The target is a DUF4351 domain-containing protein from Nocardia, possibly just one domain of it.

Target sequence: MNFSAEVCPFEEADEYRAEGHAQGRIIQAAQNVLTVLTSRRLELSAQQREQLAACTDLDQLEAWLLQAVTATSADELFG

Starting nanobody, numbered sequentially along the chain: QVQLVESGGGLVQAGGSLKVSCAASGRTFQPQSMAWFRQAPGKEREFVSGIEGDQEDEYADSVKGRFTISRDNTKNTVSLQMDSLKPEDTAVYYCAANFVGGDDVGDEEVFLYWGQGTQVTVSS

Computed backbone of the complex, before any changes:
Amino acid sequence: MNFSAEVCPFEEADEYRAEGHAQGRIIQAAQNVLTVLTSRRLELSAQQREQLAACTDLDQLEAWLLQAVTATSADELFG
Amino acid sequence: QVQLVESGGGLVQAGGSLKVSCAASGRTFQPQSMAWFRQAPGKEREFVSGIEGDQEDEYADSVKGRFTISRDNTKNTVSLQMDSLKPEDTAVYYCAANFVGGDDVGDEEVFLYWGQGTQVTVSS
């Protein structure tokens, strides 16, 4: 781990690690939605890609992932 | 919340060199794959170079031998050294990232996160 704990060892390191873990989950979830849509050859518009990339709501991302499995177009997810 | 910021673009004479760089900001994990694409006026965006993991690099045929991609994991940056530049290399250069990996870095559809681009202009 590259992060040093010399300045504020426990609380700052734990908070930083927790924030990084949450960001990683969001990023991974959004990427998974794209991967499923792409593997099914469903095209996303530039606006839809922006909507997906900007989302920070894991529940929404999970719902989109489930929809991506059965959707016939990206519009069914995004609108 | 991922932001990719390109830098290093500019104006250079044919035969010259430029280095463009891309940094990921925020408290993100290191992307598994990073790639450079470019778009010239009136043309579709095209793959230039990509790197998967630490050392698996790819290049479009048109830039092989002239461009070198590299990655600095301590700064979460990827750079593209562009040598022997030609006027046809004139384009906006975009950085893209895929945090999961395992896909073809030459396929722009697999990248969800993109920078705003940096202009490279090569005069004759």

Every structure and binding outcome here comes from prediction, and none has been measured.

The first design combines Val100Ile and Val110Pro in the binder's CDR3. Val100 rests against target Gln31, and Val110 makes a backbone hydrogen bond to the same residue. Effect on affinity: none expected. Ile100 reaches target Gln28 as well as Gln31, while Pro110 loses the hydrogen bond and only grazes Gln31 and Leu34. Binder Glu109 and Tyr113 gain contact with target Thr38 and Gln31, respectively. Gains and losses may cancel, and the starting design remains the running best.

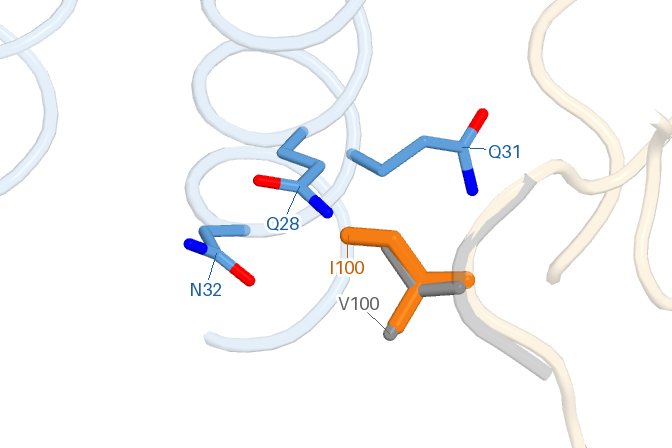
Val100Ile, with the old side chain in gray, the new one in orange, and target Gln28, Gln31 and Asn32 in blue. Only one of the repeated predictions is pictured each time, with dashes for its possible hydrogen bonds; only those that persist from model to model count as bonds in the text.

Val110Gly removes the side chain from the binder residue whose backbone bonds to target Gln31. The variant is predicted to be about the same as the running best in binding. Its placement on the target is uncertain, so contacts cannot explain the result. Val110 stays.

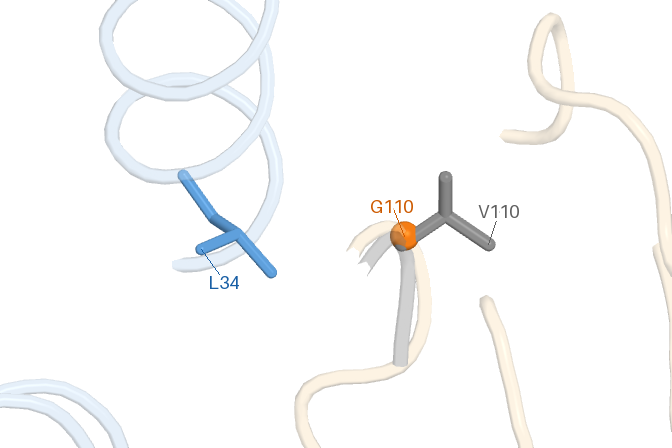
Val110Gly beside target Leu34.

Phe99Tyr adds a hydroxyl to a CDR3 ring that lies against target Ile27. Following this edit, the complex shows improved predicted binding. Tyr99 lies against Ile27 too, and no new contact accounts for the gain. Possibly a ring with a polar tip suits a helix face where isoleucine sits among glutamines. The edit is carried forward.

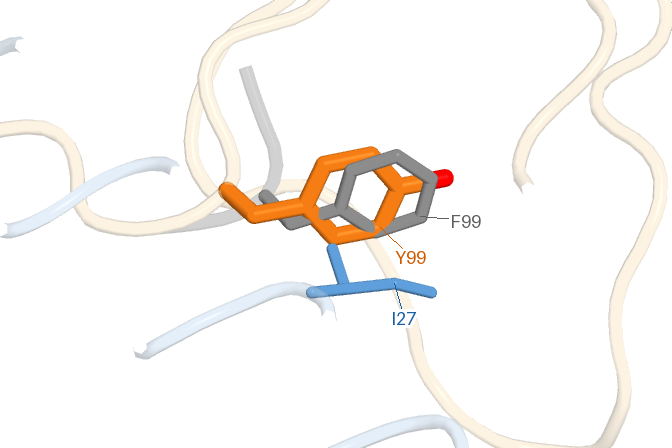
Phe99Tyr beside target Ile27.

Asp103Asn and Leu112Thr come together in CDR3. Asp103 only brushes target Thr35, whereas Leu112 nestles among target Ala30, Gln31, Leu34, Leu52 and Ala53. Binding outlook: likely strongly negative. The binder has no reliable placement. Short, polar threonine probably cannot fill the largely hydrophobic patch where leucine bridges two target helices, although the effects of the two edits cannot be separated. Neither is kept.

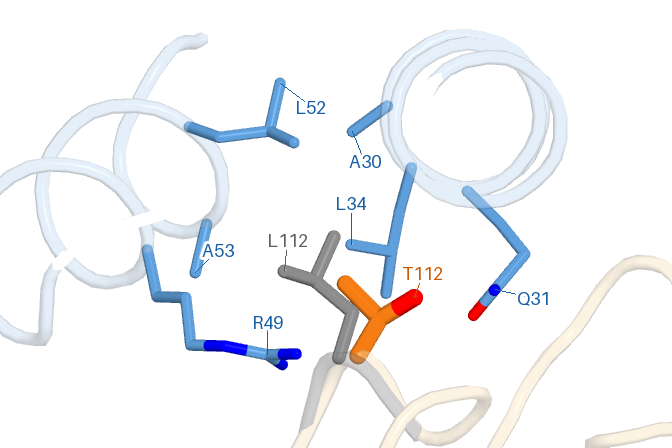
Leu112Thr laid onto the earlier design's pose, with target Ala30, Gln31, Leu34, Arg49, Leu52 and Ala53.

Tyr99Leu replaces the binder ring on target Ile27 with a branched aliphatic side chain. Relative to the running best, it greatly weakens the modelled association with the target. No dependable binding mode emerges. Since both phenylalanine and tyrosine are accommodated here, a broad, flat ring seems to supply something that hydrophobicity alone does not. Tyr99 stays.

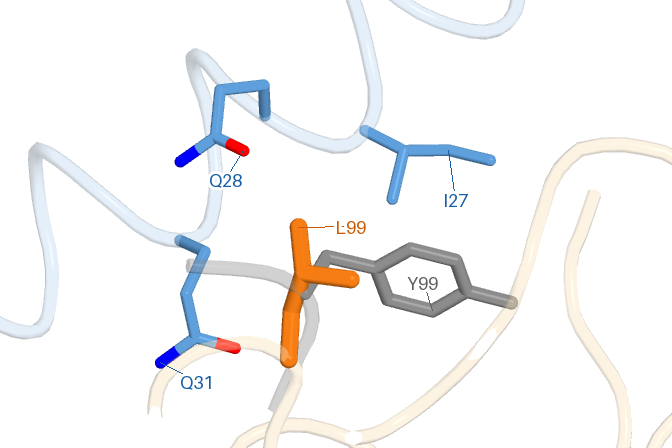
Tyr99Leu with target Ile27, Gln28 and Gln31.

Tyr113Lys changes the end of CDR3, where the tyrosine contacts target Ile27 and Ala53. Predicted effect on affinity: highly beneficial. Lys113 still leans on Ile27 and adds a hydrogen bond to the backbone of Ala53. Binder Tyr99 also gains packing and a backbone hydrogen bond with target Gln31. Lysine's carbon chain likely preserves the nonpolar contact while its amine reaches a carbonyl near the end of a helix, a favorable place for positive charge. This design becomes the running best.

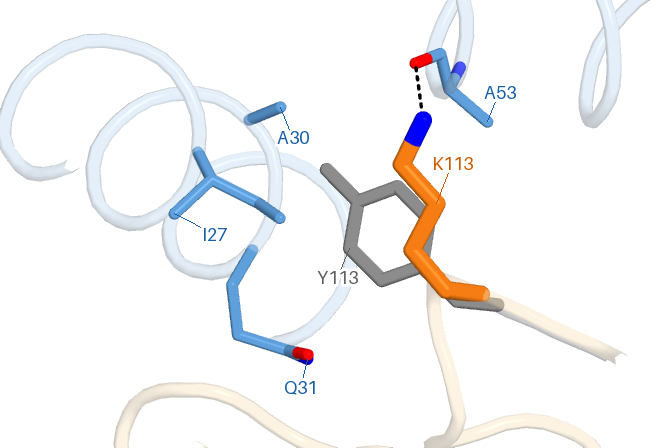
Tyr113Lys with target Ile27, Ala30, Gln31 and Ala53.

Val110Gln puts a longer, polar side chain on a binder residue that holds target Gln31 through its backbone. The variant is predicted to be a much weaker binder than the running best. That backbone bond survives, but a hydrogen bond that the running best makes between binder Asp103 and target Thr35 disappears. Proline and glycine are tolerated in the starting design, so the extra length may disturb the loop. The edit is dropped.

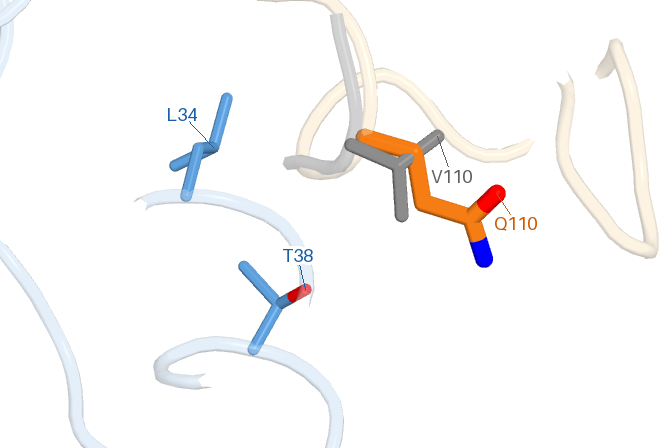
Val110Gln with target Leu34 and Thr38.

Tyr99Asn puts a small amide in place of the binder tyrosine, which now touches target Ile27 and Gln31 and makes a backbone hydrogen bond to the latter. Following this edit, the complex shows severely impaired binding in the prediction, and its geometry is uncertain. Polarity without the ring apparently cannot cover Ile27. Tyr99 is retained.

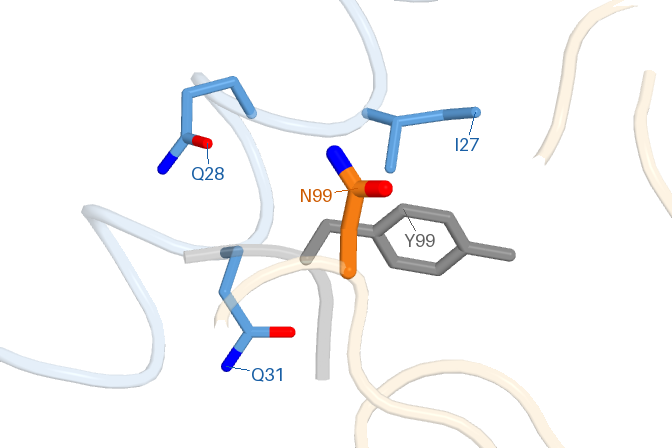
Tyr99Asn with target Ile27, Gln28 and Gln31.

Asp103Tyr exchanges the CDR3 carboxylate that hydrogen-bonds to target Thr35 for an aromatic ring. Binding outlook: likely negative. Tyr103 rests against Thr35 without the hydrogen bond. Packing against a small hydroxyl-bearing residue probably does not repay the lost polar interaction, and the running best is unchanged.

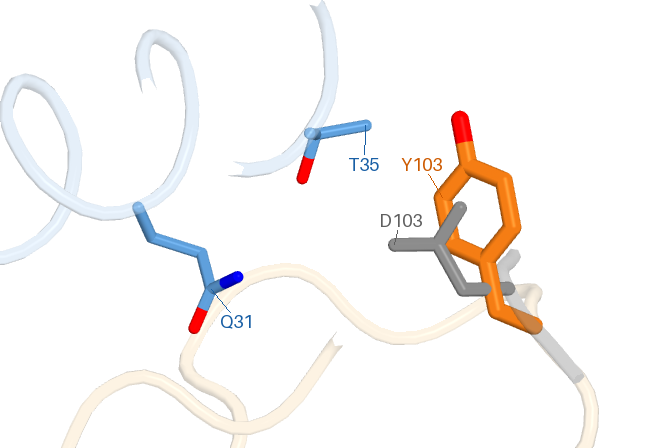
Asp103Tyr with target Gln31 and Thr35.

Phe29Tyr adds a hydroxyl in CDR1, where the phenylalanine currently covers target Gly24, Ile27 and Gln28. Relative to the running best, it does not appreciably alter the computed association. Tyr29 keeps that packing and adds a hydrogen bond to Gln28 and a backbone hydrogen bond to target Gln23. The new bonds may do little more than replace bonds to water. Phe29 stays.

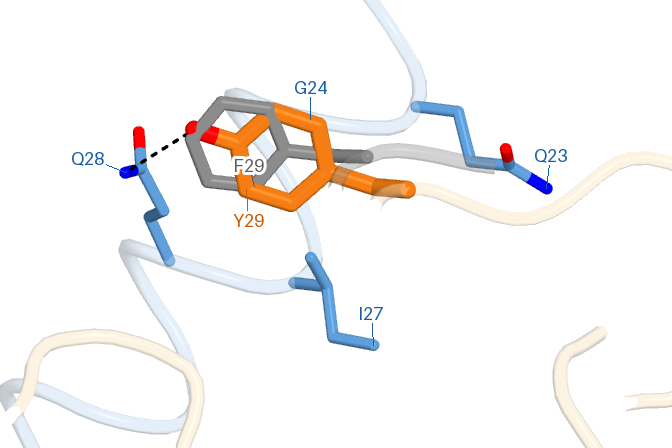
Phe29Tyr with target Gln23, Gly24, Ile27 and Gln28.

Tyr99Arg introduces a long, positively charged side chain where the binder tyrosine meets target Ile27 and Gln31. Expected effect on affinity: highly detrimental. The prediction does not settle on a bound arrangement. Arginine has a flat tip, but its charge and flexibility likely make it a poor substitute for an aromatic ring against isoleucine. The edit is not kept.

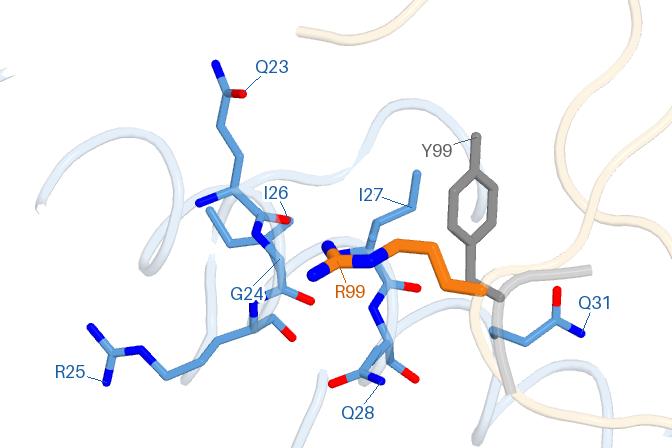
Tyr99Arg laid onto the earlier design's pose, with target Gln23 through Gln28 and Gln31.

Val110Phe and Leu112Tyr enlarge two CDR3 residues. Val110 supplies a backbone bond to target Gln31, and Leu112 fills the patch formed by target Ala30, Gln31, Leu34, Leu52 and Ala53. This variant is expected to be a far weaker binder than the running best, and it cannot be placed with confidence. Crowding is plausible at either position, so neither edit takes the blame alone. Both are dropped.

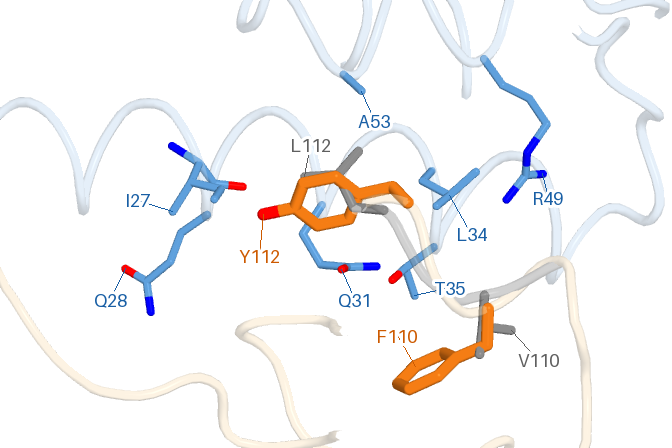
Leu112Tyr and Val110Phe laid onto the earlier design's pose, with target residues including Gln31, Leu34, Thr35, Arg49 and Ala53.

Phe111Ser removes a CDR3 ring that makes only glancing contact with target Leu34 and Arg49. Following this edit, the modelled complex shows greatly impaired binding and has no well-defined pose. Such light contacts do not explain so large a loss. The ring may instead support the loop that presents binder Leu112 and Lys113. Phe111 stays.

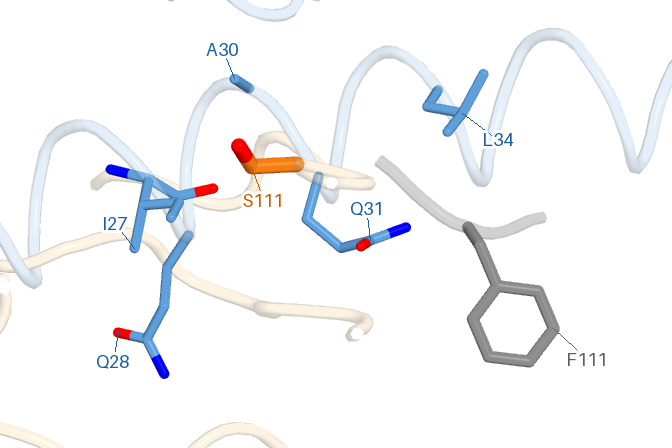
Phe111Ser laid onto the earlier design's pose, with target Ile27, Gln28, Ala30, Gln31 and Leu34.

Phe111Met puts a flexible, hydrophobic side chain at the same binder position, at the fringe of target Leu34 and Arg49. Binding outlook: likely strongly negative. Again the bound arrangement is unresolved. Together with the serine result, this suggests that the loop depends on the ring's shape and rigidity as well as its nonpolar character. The edit is set aside.

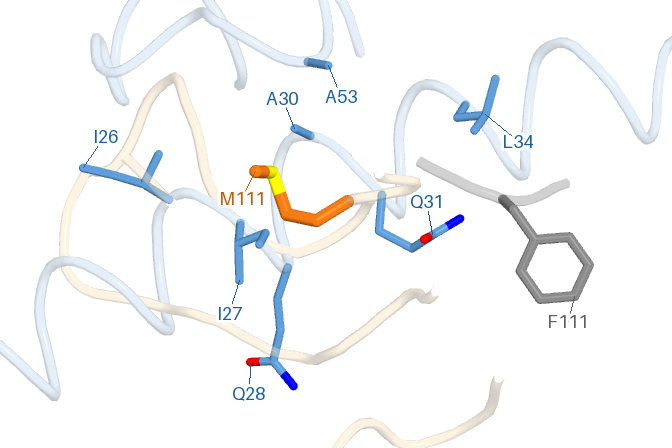
Phe111Met laid onto the earlier design's pose, with target residues including Ile27, Ala30, Gln31, Leu34 and Ala53.

Asn98Asp turns a neutral CDR3 amide that lies against target Gln31 into a carboxylate of similar size. Relative to the running best, it sharply weakens the predicted association, leaving no trustworthy contacts to inspect. With shape nearly conserved, the added charge or the loss of a hydrogen-bond donor is the likely cause. Asn98 stays.

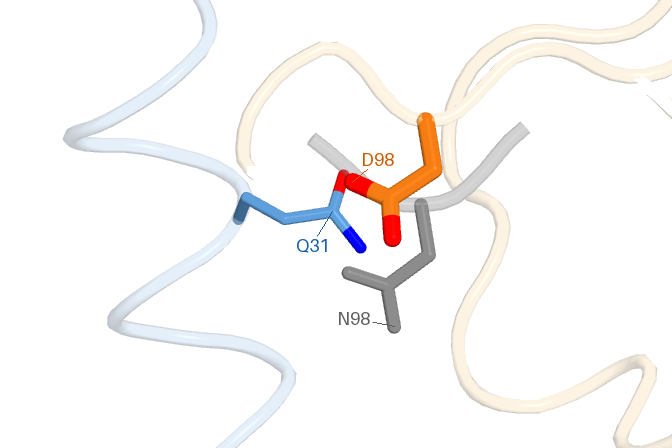
Asn98Asp beside target Gln31.

Asn98Ile replaces that same binder amide next to target Gln31 with a branched hydrocarbon. Predicted effect on affinity: highly detrimental. The binder finds no convincing position on the target. Isoleucine is uncharged, so charge cannot be the whole explanation at this site, and the amide itself may help organize the loop. The edit is dropped.

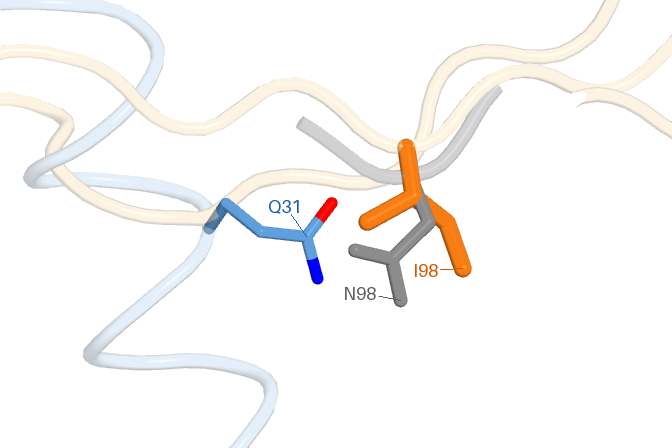
Asn98Ile laid onto the earlier design's pose, with target Gln31.

Thr28Phe in CDR1 is paired with Asp103Ser in CDR3. In the running best, Thr28 skims target Gln23 and Asp103 hydrogen-bonds to target Thr35. The variant is predicted to be a stronger binder than the running best. Phe28 lies against target Tyr16, Arg17 and His21, while Ser103 makes no lasting target contact. Binder Phe29 trades target Gln28 for Gln23, and binder Leu112 gains target Ile27. The new aromatic packing plausibly outweighs the lost hydrogen bond, though neither edit is tested alone. Both are carried forward.

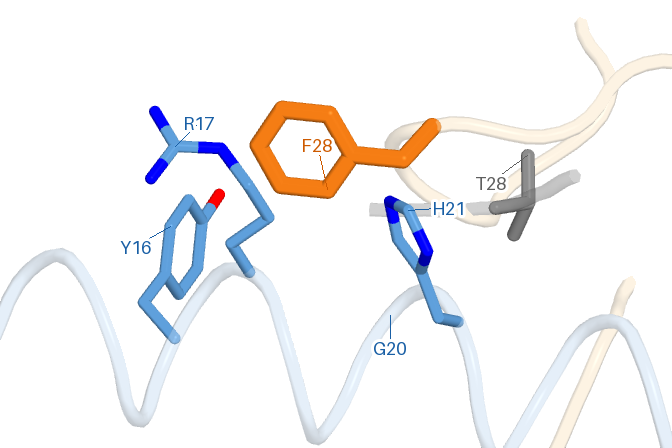
Thr28Phe, with the old binder laid onto the new pose, beside target Tyr16, Arg17, Gly20 and His21.

Asn98Glu places a longer, acidic side chain where the binder asparagine contacts target Gln31. Following this edit, the complex shows greatly impaired computed binding. The binder shifts, Glu98 meets target Phe3, and binder Lys113 loses its packing against target Ala53. As with aspartate and isoleucine, losing the small neutral amide seems to undermine the binding mode. Asn98 is retained.

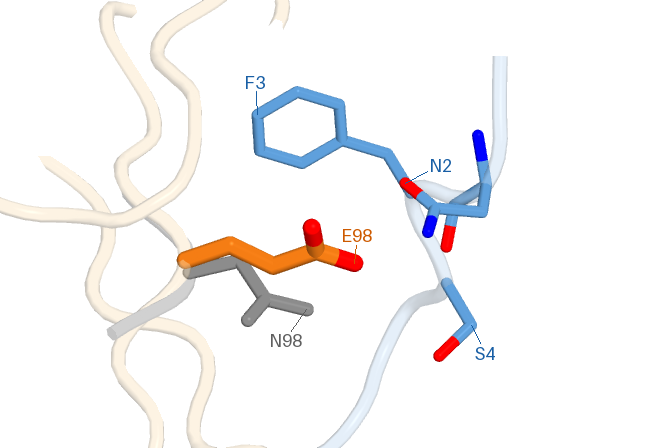
Asn98Glu, with the old binder laid onto the new pose, beside target Asn2, Phe3 and Ser4.

The best design overall carries Thr28Phe, Phe99Tyr, Asp103Ser and Tyr113Lys. It is predicted to bind far better than the starting nanobody, with moderate confidence in the modelled interface.

Final sequence: QVQLVESGGGLVQAGGSLKVSCAASGRFFQPQSMAWFRQAPGKEREFVSGIEGDQEDEYADSVKGRFTISRDNTKNTVSLQMDSLKPEDTAVYYCAANYVGGSDVGDEEVFLKWGQGTQVTVSS

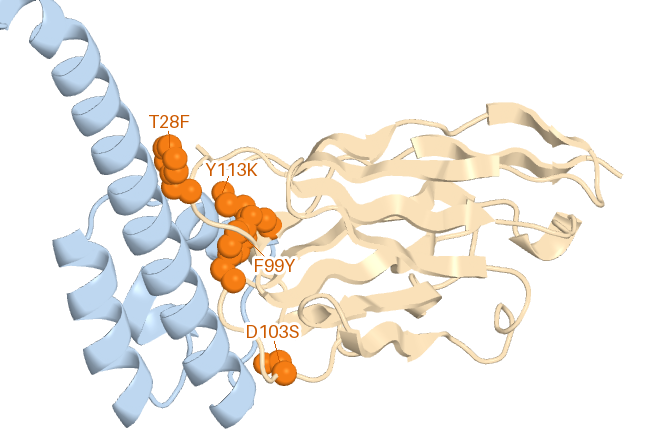
The whole final complex, with the target in pale blue, the binder in pale orange, and side chains that differ from the start as orange spheres.

The predictions favor a binder that follows the target's helical face from Tyr16 to Leu34, centers on Ile27 and Gln31, and reaches across to Arg49, Leu52 and Ala53. CDR3 carries most of this interface. There they favor asparagine at 98 against target Gln31, an aromatic ring at 99 against target Ile27, preferably tyrosine, and leucine at 112 in the patch between the helices. Lysine at 113, which combines nonpolar contact with a bond to the backbone of target Ala53, gives the largest predicted gain from one edit. Binder Phe111 appears necessary despite its slight contact, and binder Glu109 and Val110 add backbone hydrogen bonds to target Arg49 and Gln31, respectively.

In CDR1, phenylalanine and tyrosine serve about equally at 29. Phenylalanine at 28 extends the interface over target Tyr16, Arg17 and His21, and is favored in combination with serine at 103.

The predictions argue against nonaromatic replacements at binder positions 99 and 111, acidic or branched hydrophobic residues at 98, glutamine at 110 and tyrosine at 103. Threonine or tyrosine at 112 and phenylalanine at 110 also look best avoided, although that evidence comes only from paired edits.